Engineer: The target is a Bacillus DUF1433 domain-containing protein: MILAIIMGGYLVNNDNEKTIQEEEIKKKAEEYTVKYLKEKHNLDVTITGSRFAPANFQTVFVSGYVTNDKNKTFSVDVEYANNYHISSISSSWDISDNK

The starting design is a 94-residue minibinder: DEELEKLKELLIEMVEDVLEEFGGKYDDEEIFEEMEEKFEDILEEYPELKKIKEIGRKYLLALYNLIVLLQDNGVPFTPKNLSKMFENVFKNIQ

Predicted starting complex, target first:
Amino acid sequence: MILAIIMGGYLVNNDNEKTIQEEEIKKKAEEYTVKYLKEKHNLDVTITGSRFAPANFQTVFVSGYVTNDKNKTFSVDVEYANNYHISSISSSWDISDNK
Amino acid sequence: DEELEKLKELLIEMVEDVLEEFGGKYDDEEIFEEMEEKFEDILEEYPELKKIKEIGRKYLLALYNLIVLLQDNGVPFTPKNLSKMFENVFKNIQ
């Protein structure tokens, strides 16, 4: 019984370890995005999700909206292999307007 | 920088062609594959742009992310909206 649990844990753990690493990267990318949008654009945002960009870009797309204004949506490019540098912002409104 | 402005113009034209080709029914992965193929075609036609290829790859990805955002929000693709949105993306690339 204990061996069966350990063996099941081992096989699942390899897939879980990859998934955990990816979730950690996405969570950190989300944290950098929230901080960046607050500091640079004075926006309070609600994150709706994140996903890895196509292979070989080492980038996560972080999506969300301005808190209490769901029509103002965005997706940010976060280079997780480059100190979580934010390389681009795509938004449904002109984010440079700050209106 | 004259080469960067030329690349931006070529990328905008390329994205417009890709979106027209896919006609509003597209898989995100298929769109990016086509964008990446056409980007390599641009570099073959304009070899002088190869020296800014890495900057071009950042622009390529940013434009792809914009397309994904617009699709997720159900925003229609009109010439007026696309032109302004491309310029906004380029302003925010760093």

Where do they meet?

Analyst: Binder helix 3 lies across the target's strands, from a hydrophobic patch at target P54, F57 and F61 to a polar stretch around target S75, D77 and S90. The binder's tail pairs with target S87. All structures and binding outcomes here are computed, not measured.

Engineer: Binder L66 packs against target S90, while binder M85 and N88 only graze the surface. Is L66→Q/M85→H/N88→M a gain, a loss or neutral?

Analyst: A predicted gain, so it becomes the parent. Q66 adds a hydrogen bond to the target's S91 backbone, binder H85 meets target S92, and M88 covers target W93 and D94. Any of these could contribute.

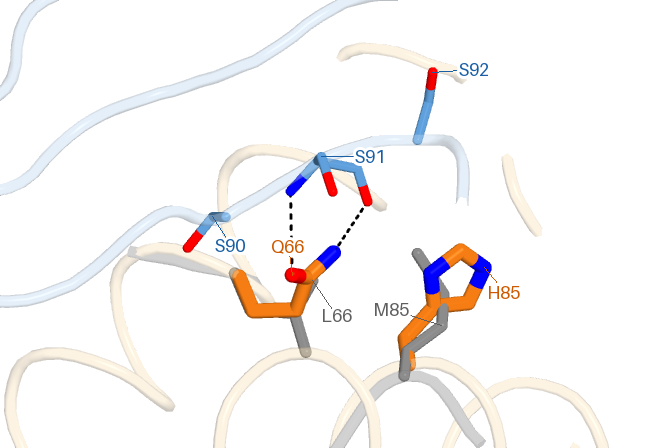
L66→Q/M85→H beside target S90, S91 and S92, with old side chains gray, new ones orange and target residues blue. Each close-up shows one of several predicted models, with close polar atoms joined by dashes; the text counts only contacts that most of the models share.

Engineer: Binder F32 rests on target P54 and F57, E36 brushes that phenylalanine, and K58 forms a salt bridge with target E79. Should F32→E/E36→I/K58→E bind worse than the parent?

Analyst: Yes, far worse, by prediction. E32 loses target F57, and E58 faces a like charge. Lost aromatic packing and repulsion probably both matter.

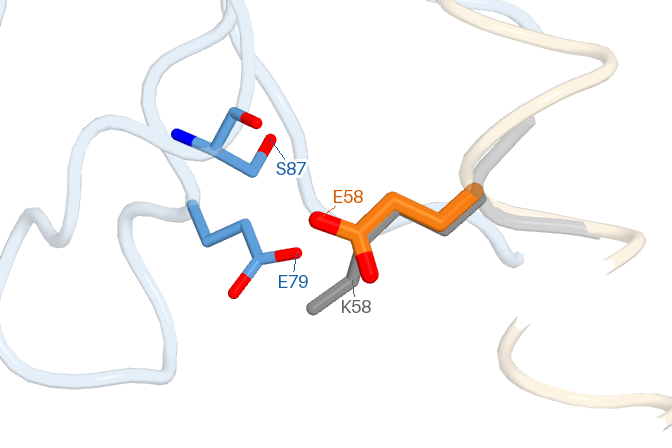
K58→E beside target E79 and S87.

Engineer: Binder Q66 hydrogen-bonds to target S90 and S91, and Q94 to target Y36, H85 and S87. Assess whether Q66→E/Q94→H damages binding.

Analyst: It does; predicted binding suffers greatly. The bonds to target S91 and Y36 disappear, suggesting that neutral amides fit these spots better.

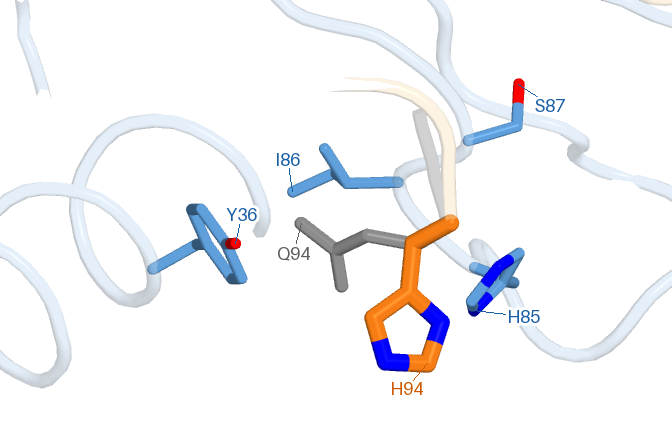
Q94→H beside target Y36, H85 and S87.

Engineer: Binder L69 sits against target T73, F74, S90 and S91, with E36 grazing target F57 and Q94 bonding to target Y36. Does E36→D/L69→Y/Q94→E reduce affinity?

Analyst: Yes, modelled affinity drops sharply, although Y69 adds hydrogen bonds and E94 pairs with target K40. The Y36 bond goes, as does binder N65's bond to the target's S75 backbone. Perhaps the new contacts come at the expense of better ones.

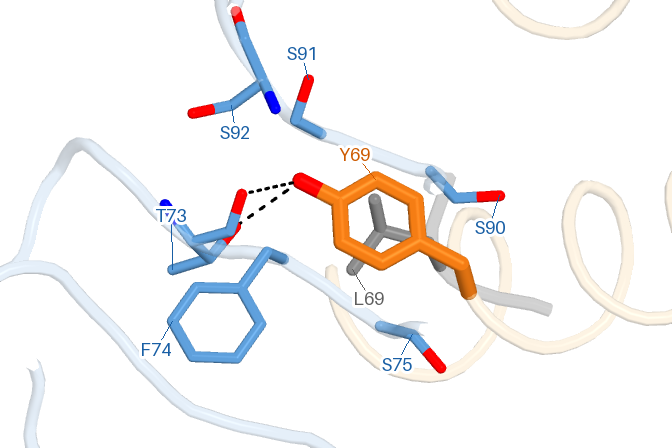
L69→Y beside target T73, F74 and S92.

Engineer: Binder R57 leans on target F57, K58 pairs with target E79, and N92 skims target I89. What follows from R57→K/K58→E/N92→R?

Analyst: Decline, predicted to be large. R92 engages target I89, I95 and S96, but K57 scarcely reaches target F57 and binder K91 loses its salt bridge to target D94. E58 again faces target E79, making repulsion a recurring suspect.

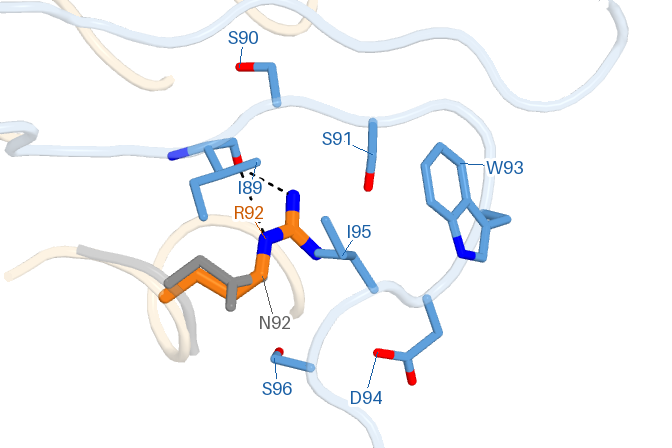
N92→R beside target I89, I95 and S96.

Engineer: Binder N65 hydrogen-bonds to target S75 and D77, R57 contacts target F57, and I93 grazes target S87 and S88. Gain, loss or neutral for R57→Y/N65→S/I93→Q?

Analyst: A large predicted loss. Y57 retains its packing and Q93 bonds to target S88. S65 keeps the side-chain bonds but loses the target's S75 backbone, possibly because serine is too short.

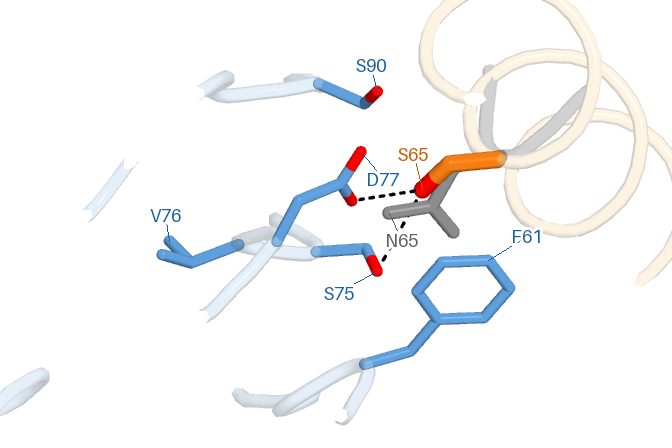
N65→S beside target F61, S75 and D77.

Engineer: Binder L69 lies between target F74 and S90, and M88 covers target W93 and D94. Should L69→N/M88→N bind worse?

Analyst: Yes, it is expected to bind worse than the parent. N69 touches only target F74 and S75, and N88 loses target W93. Both asparagines probably offer too little nonpolar surface.

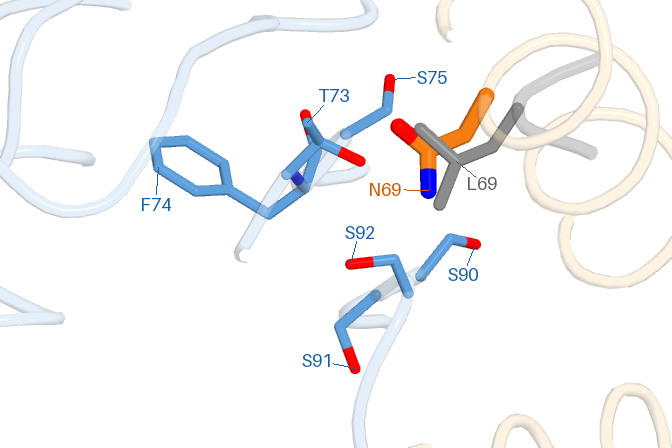
L69→N beside target F74, S75 and S90.

Engineer: Binder L61 nestles among target A53, P54, F57, T59 and F61, L69 meets target F74, and Q94 bonds to target Y36. Does L61→W/L69→D/Q94→L damage binding?

Analyst: It does; computed binding suffers severely. No reliable bound arrangement emerges, so contacts cannot explain it. Crowding by tryptophan or burial of aspartate's charge is plausible.

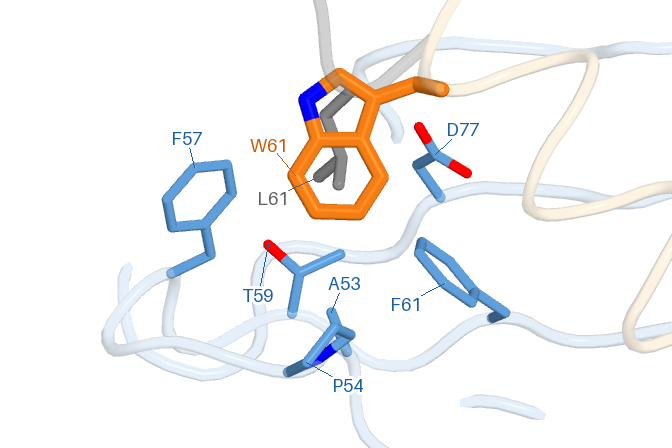
L61→W with target A53, P54, F57 and F61.

Engineer: Binder L43 has no lasting target contact, and I93 only brushes target S87 and S88. Does L43→I/I93→F reduce affinity?

Analyst: No, predicted affinity increases, and this mutant becomes the parent. F93 lies against both serines, and binder K91 gains a bond to target S96. The broader ring is the likelier cause, though I43, still off the interface, could affect the fold.

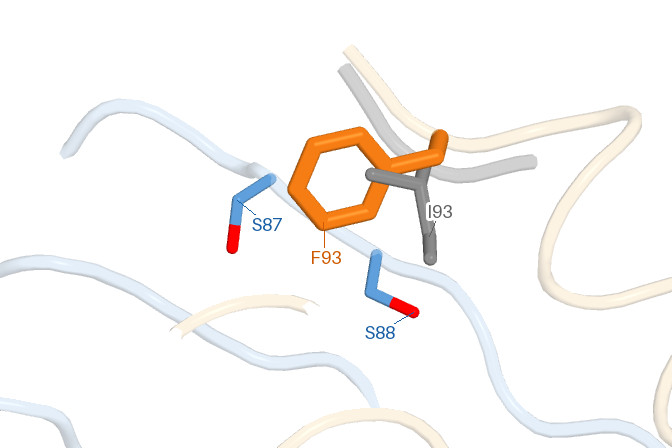
I93→F beside target S87 and S88.

Engineer: Binder D28 has no stable partner in this parent, while Y64 packs against target P54 and F61. A verdict on D28→F/Y64→A?

Analyst: Decline, and a steep one in the prediction. F28 reaches target R51, P54 and F61, but A64 loses contact and binder L61 and N65 each give up an interaction. The new ring apparently cannot replace the one on helix 3.

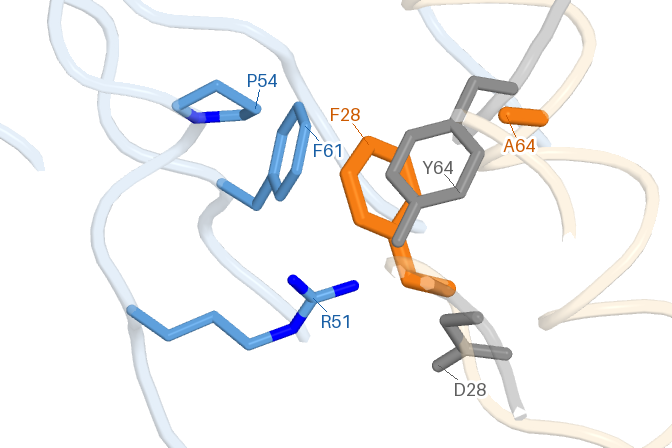
D28→F/Y64→A beside target R51, P54 and F61.

Engineer: Binder L69 now touches target F74, S75 and S90 through S92, and V89 skims target S88 through S90. How would you label L69→H/V89→T?

Analyst: A predicted loss. H69 adds hydrogen bonds to target T73 and F74, and T89 stays marginal. Binder Q66 loses target S91 and F93 loses target S88, which may outweigh the additions.

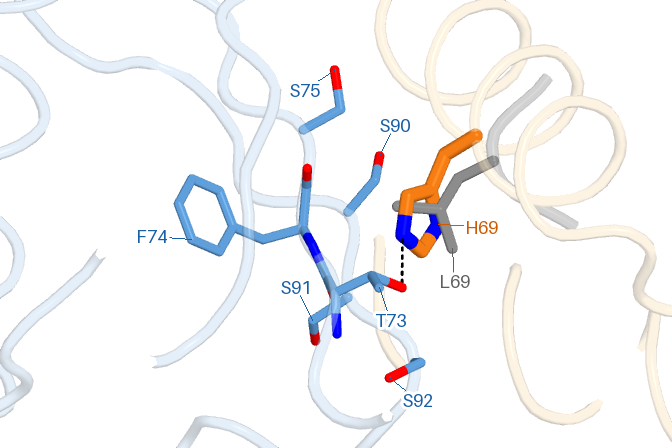
L69→H beside target T73, F74 and S91.

Engineer: Binder L69 has those same contacts, E36 grazes target F57, and Q94 holds target Y36, H85 and S87. Should E36→K/L69→H/Q94→N bind worse?

Analyst: No, it is predicted to bind about the same, so the parent stays. H69 bonds as before, while N94 keeps the tail's hydrogen bonds and adds the target's I86 backbone. Histidine may be tolerable, or its cost may be offset here.

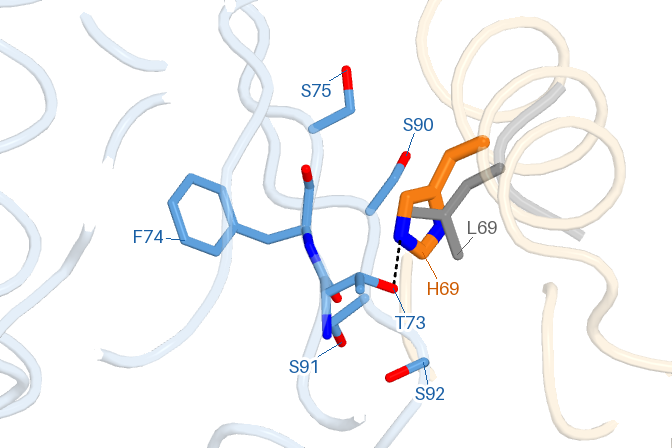
L69→H beside target T73, F74 and S75.

Engineer: Binder K58 pairs with target E79, L69 spans target F74 and nearby serines, and Q94 bonds to target Y36. Assess whether K58→R/L69→P/Q94→L damages binding.

Analyst: It does; modelled binding suffers badly. R58 loses the salt bridge, P69 retains only target S90, and L94 packs against target Y36 without a hydrogen bond. Proline probably also distorts helix 3.

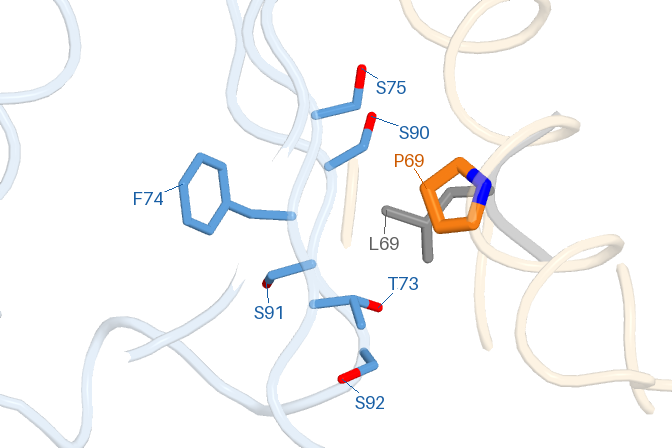
L69→P beside target F74, S75 and S90.

Engineer: Binder N65 bonds to target S75 and D77, N73 bonds to target T73, and E36 brushes target F57. Does E36→R/N65→K/N73→M reduce affinity?

Analyst: Yes, predicted affinity falls greatly. K65 forms a salt bridge with target D77 but loses the bonds to target S75. M73 barely reaches its partner, and binder Q66 loses its backbone bonds. The long lysine may disrupt a closely fitted polar network.

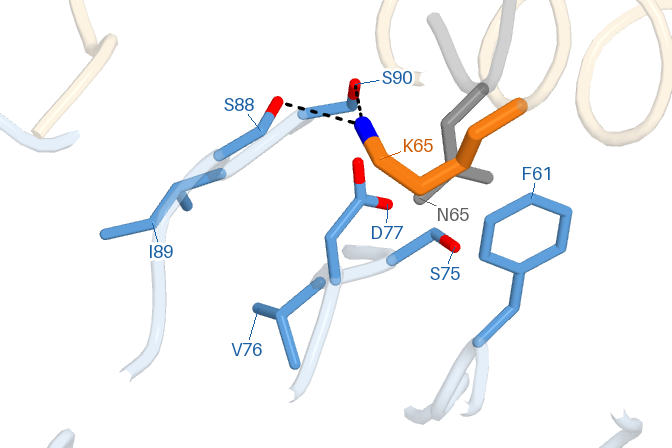
N65→K beside target S75, D77, S88 and S90.

Engineer: Neither binder E33 nor D72 touches the target consistently. What effect does E33→K/D72→K have?

Analyst: None to speak of is predicted, and the parent stays. Neither lysine engages the target, which probably explains why reversing these charges is tolerated.

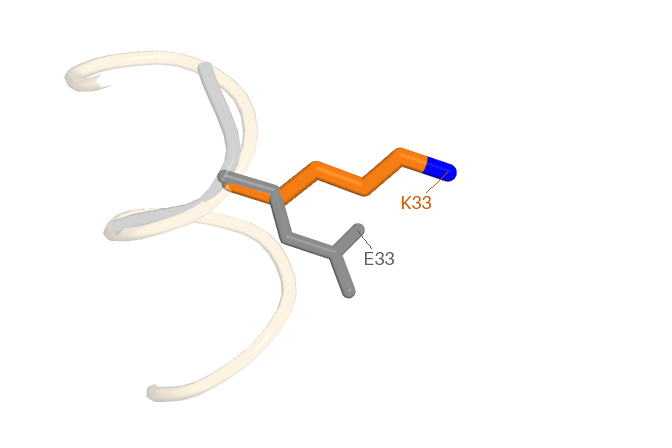
E33→K, with no target residue near enough to draw.

Engineer: Binder F32, R57 and Y64 together cover target P54, F57 and F61. Is F32→S/R57→Y/Y64→N a gain, a loss or neutral?

Analyst: A large predicted loss. Y57 still meets target F57, but S32 and N64 lose contact, and binder L61 slips off target A53 and P54. Small polar side chains seem to leave the hydrophobic patch uncovered.

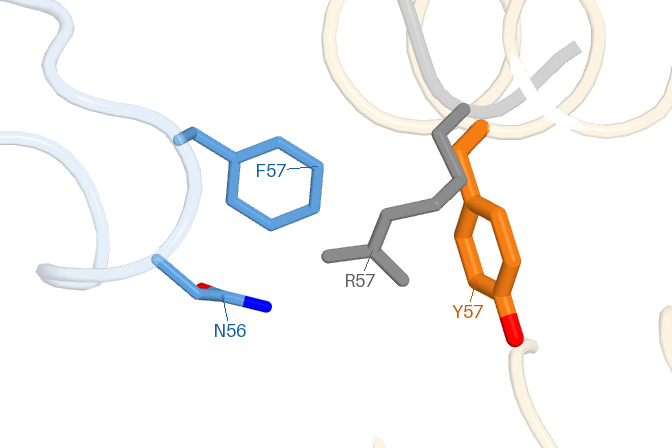
R57→Y beside target N56 and F57.

Engineer: Which design comes out best overall?

Analyst: The one carrying L43→I/L66→Q/M85→H/N88→M/I93→F, predicted to bind far better than the start, with a confidently modelled interface: DEELEKLKELLIEMVEDVLEEFGGKYDDEEIFEEMEEKFEDIIEEYPELKKIKEIGRKYLLALYNQIVLLQDNGVPFTPKNLSKHFEMVFKNFQ

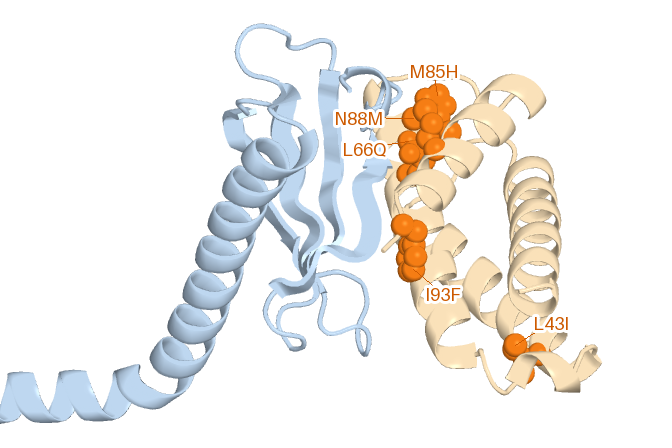
The final complex, with the target pale blue, the binder pale orange and side chains that differ from the start as orange spheres.

Engineer: What does this target want from a binder?

Analyst: The mutations come in groups, so individual preferences are inferred. The predictions favor aromatic binder F32 and Y64 around L61 on the hydrophobic patch, and K58 opposite target E79. Along the polar strands they favor neutral amides at binder 65 and 66, and leucine at 69, where histidine is tolerated in one combination. Near the tail, they favor methionine at binder 88, phenylalanine at 93, and glutamine or asparagine at 94 to hydrogen-bond with target Y36.

On the binder, they disfavor an acid at 58, removing the rings at 32 and 64, shortening or lengthening N65, and proline or small polar residues at 69. Extra contacts are not expected to help when they displace this packing and hydrogen bonding.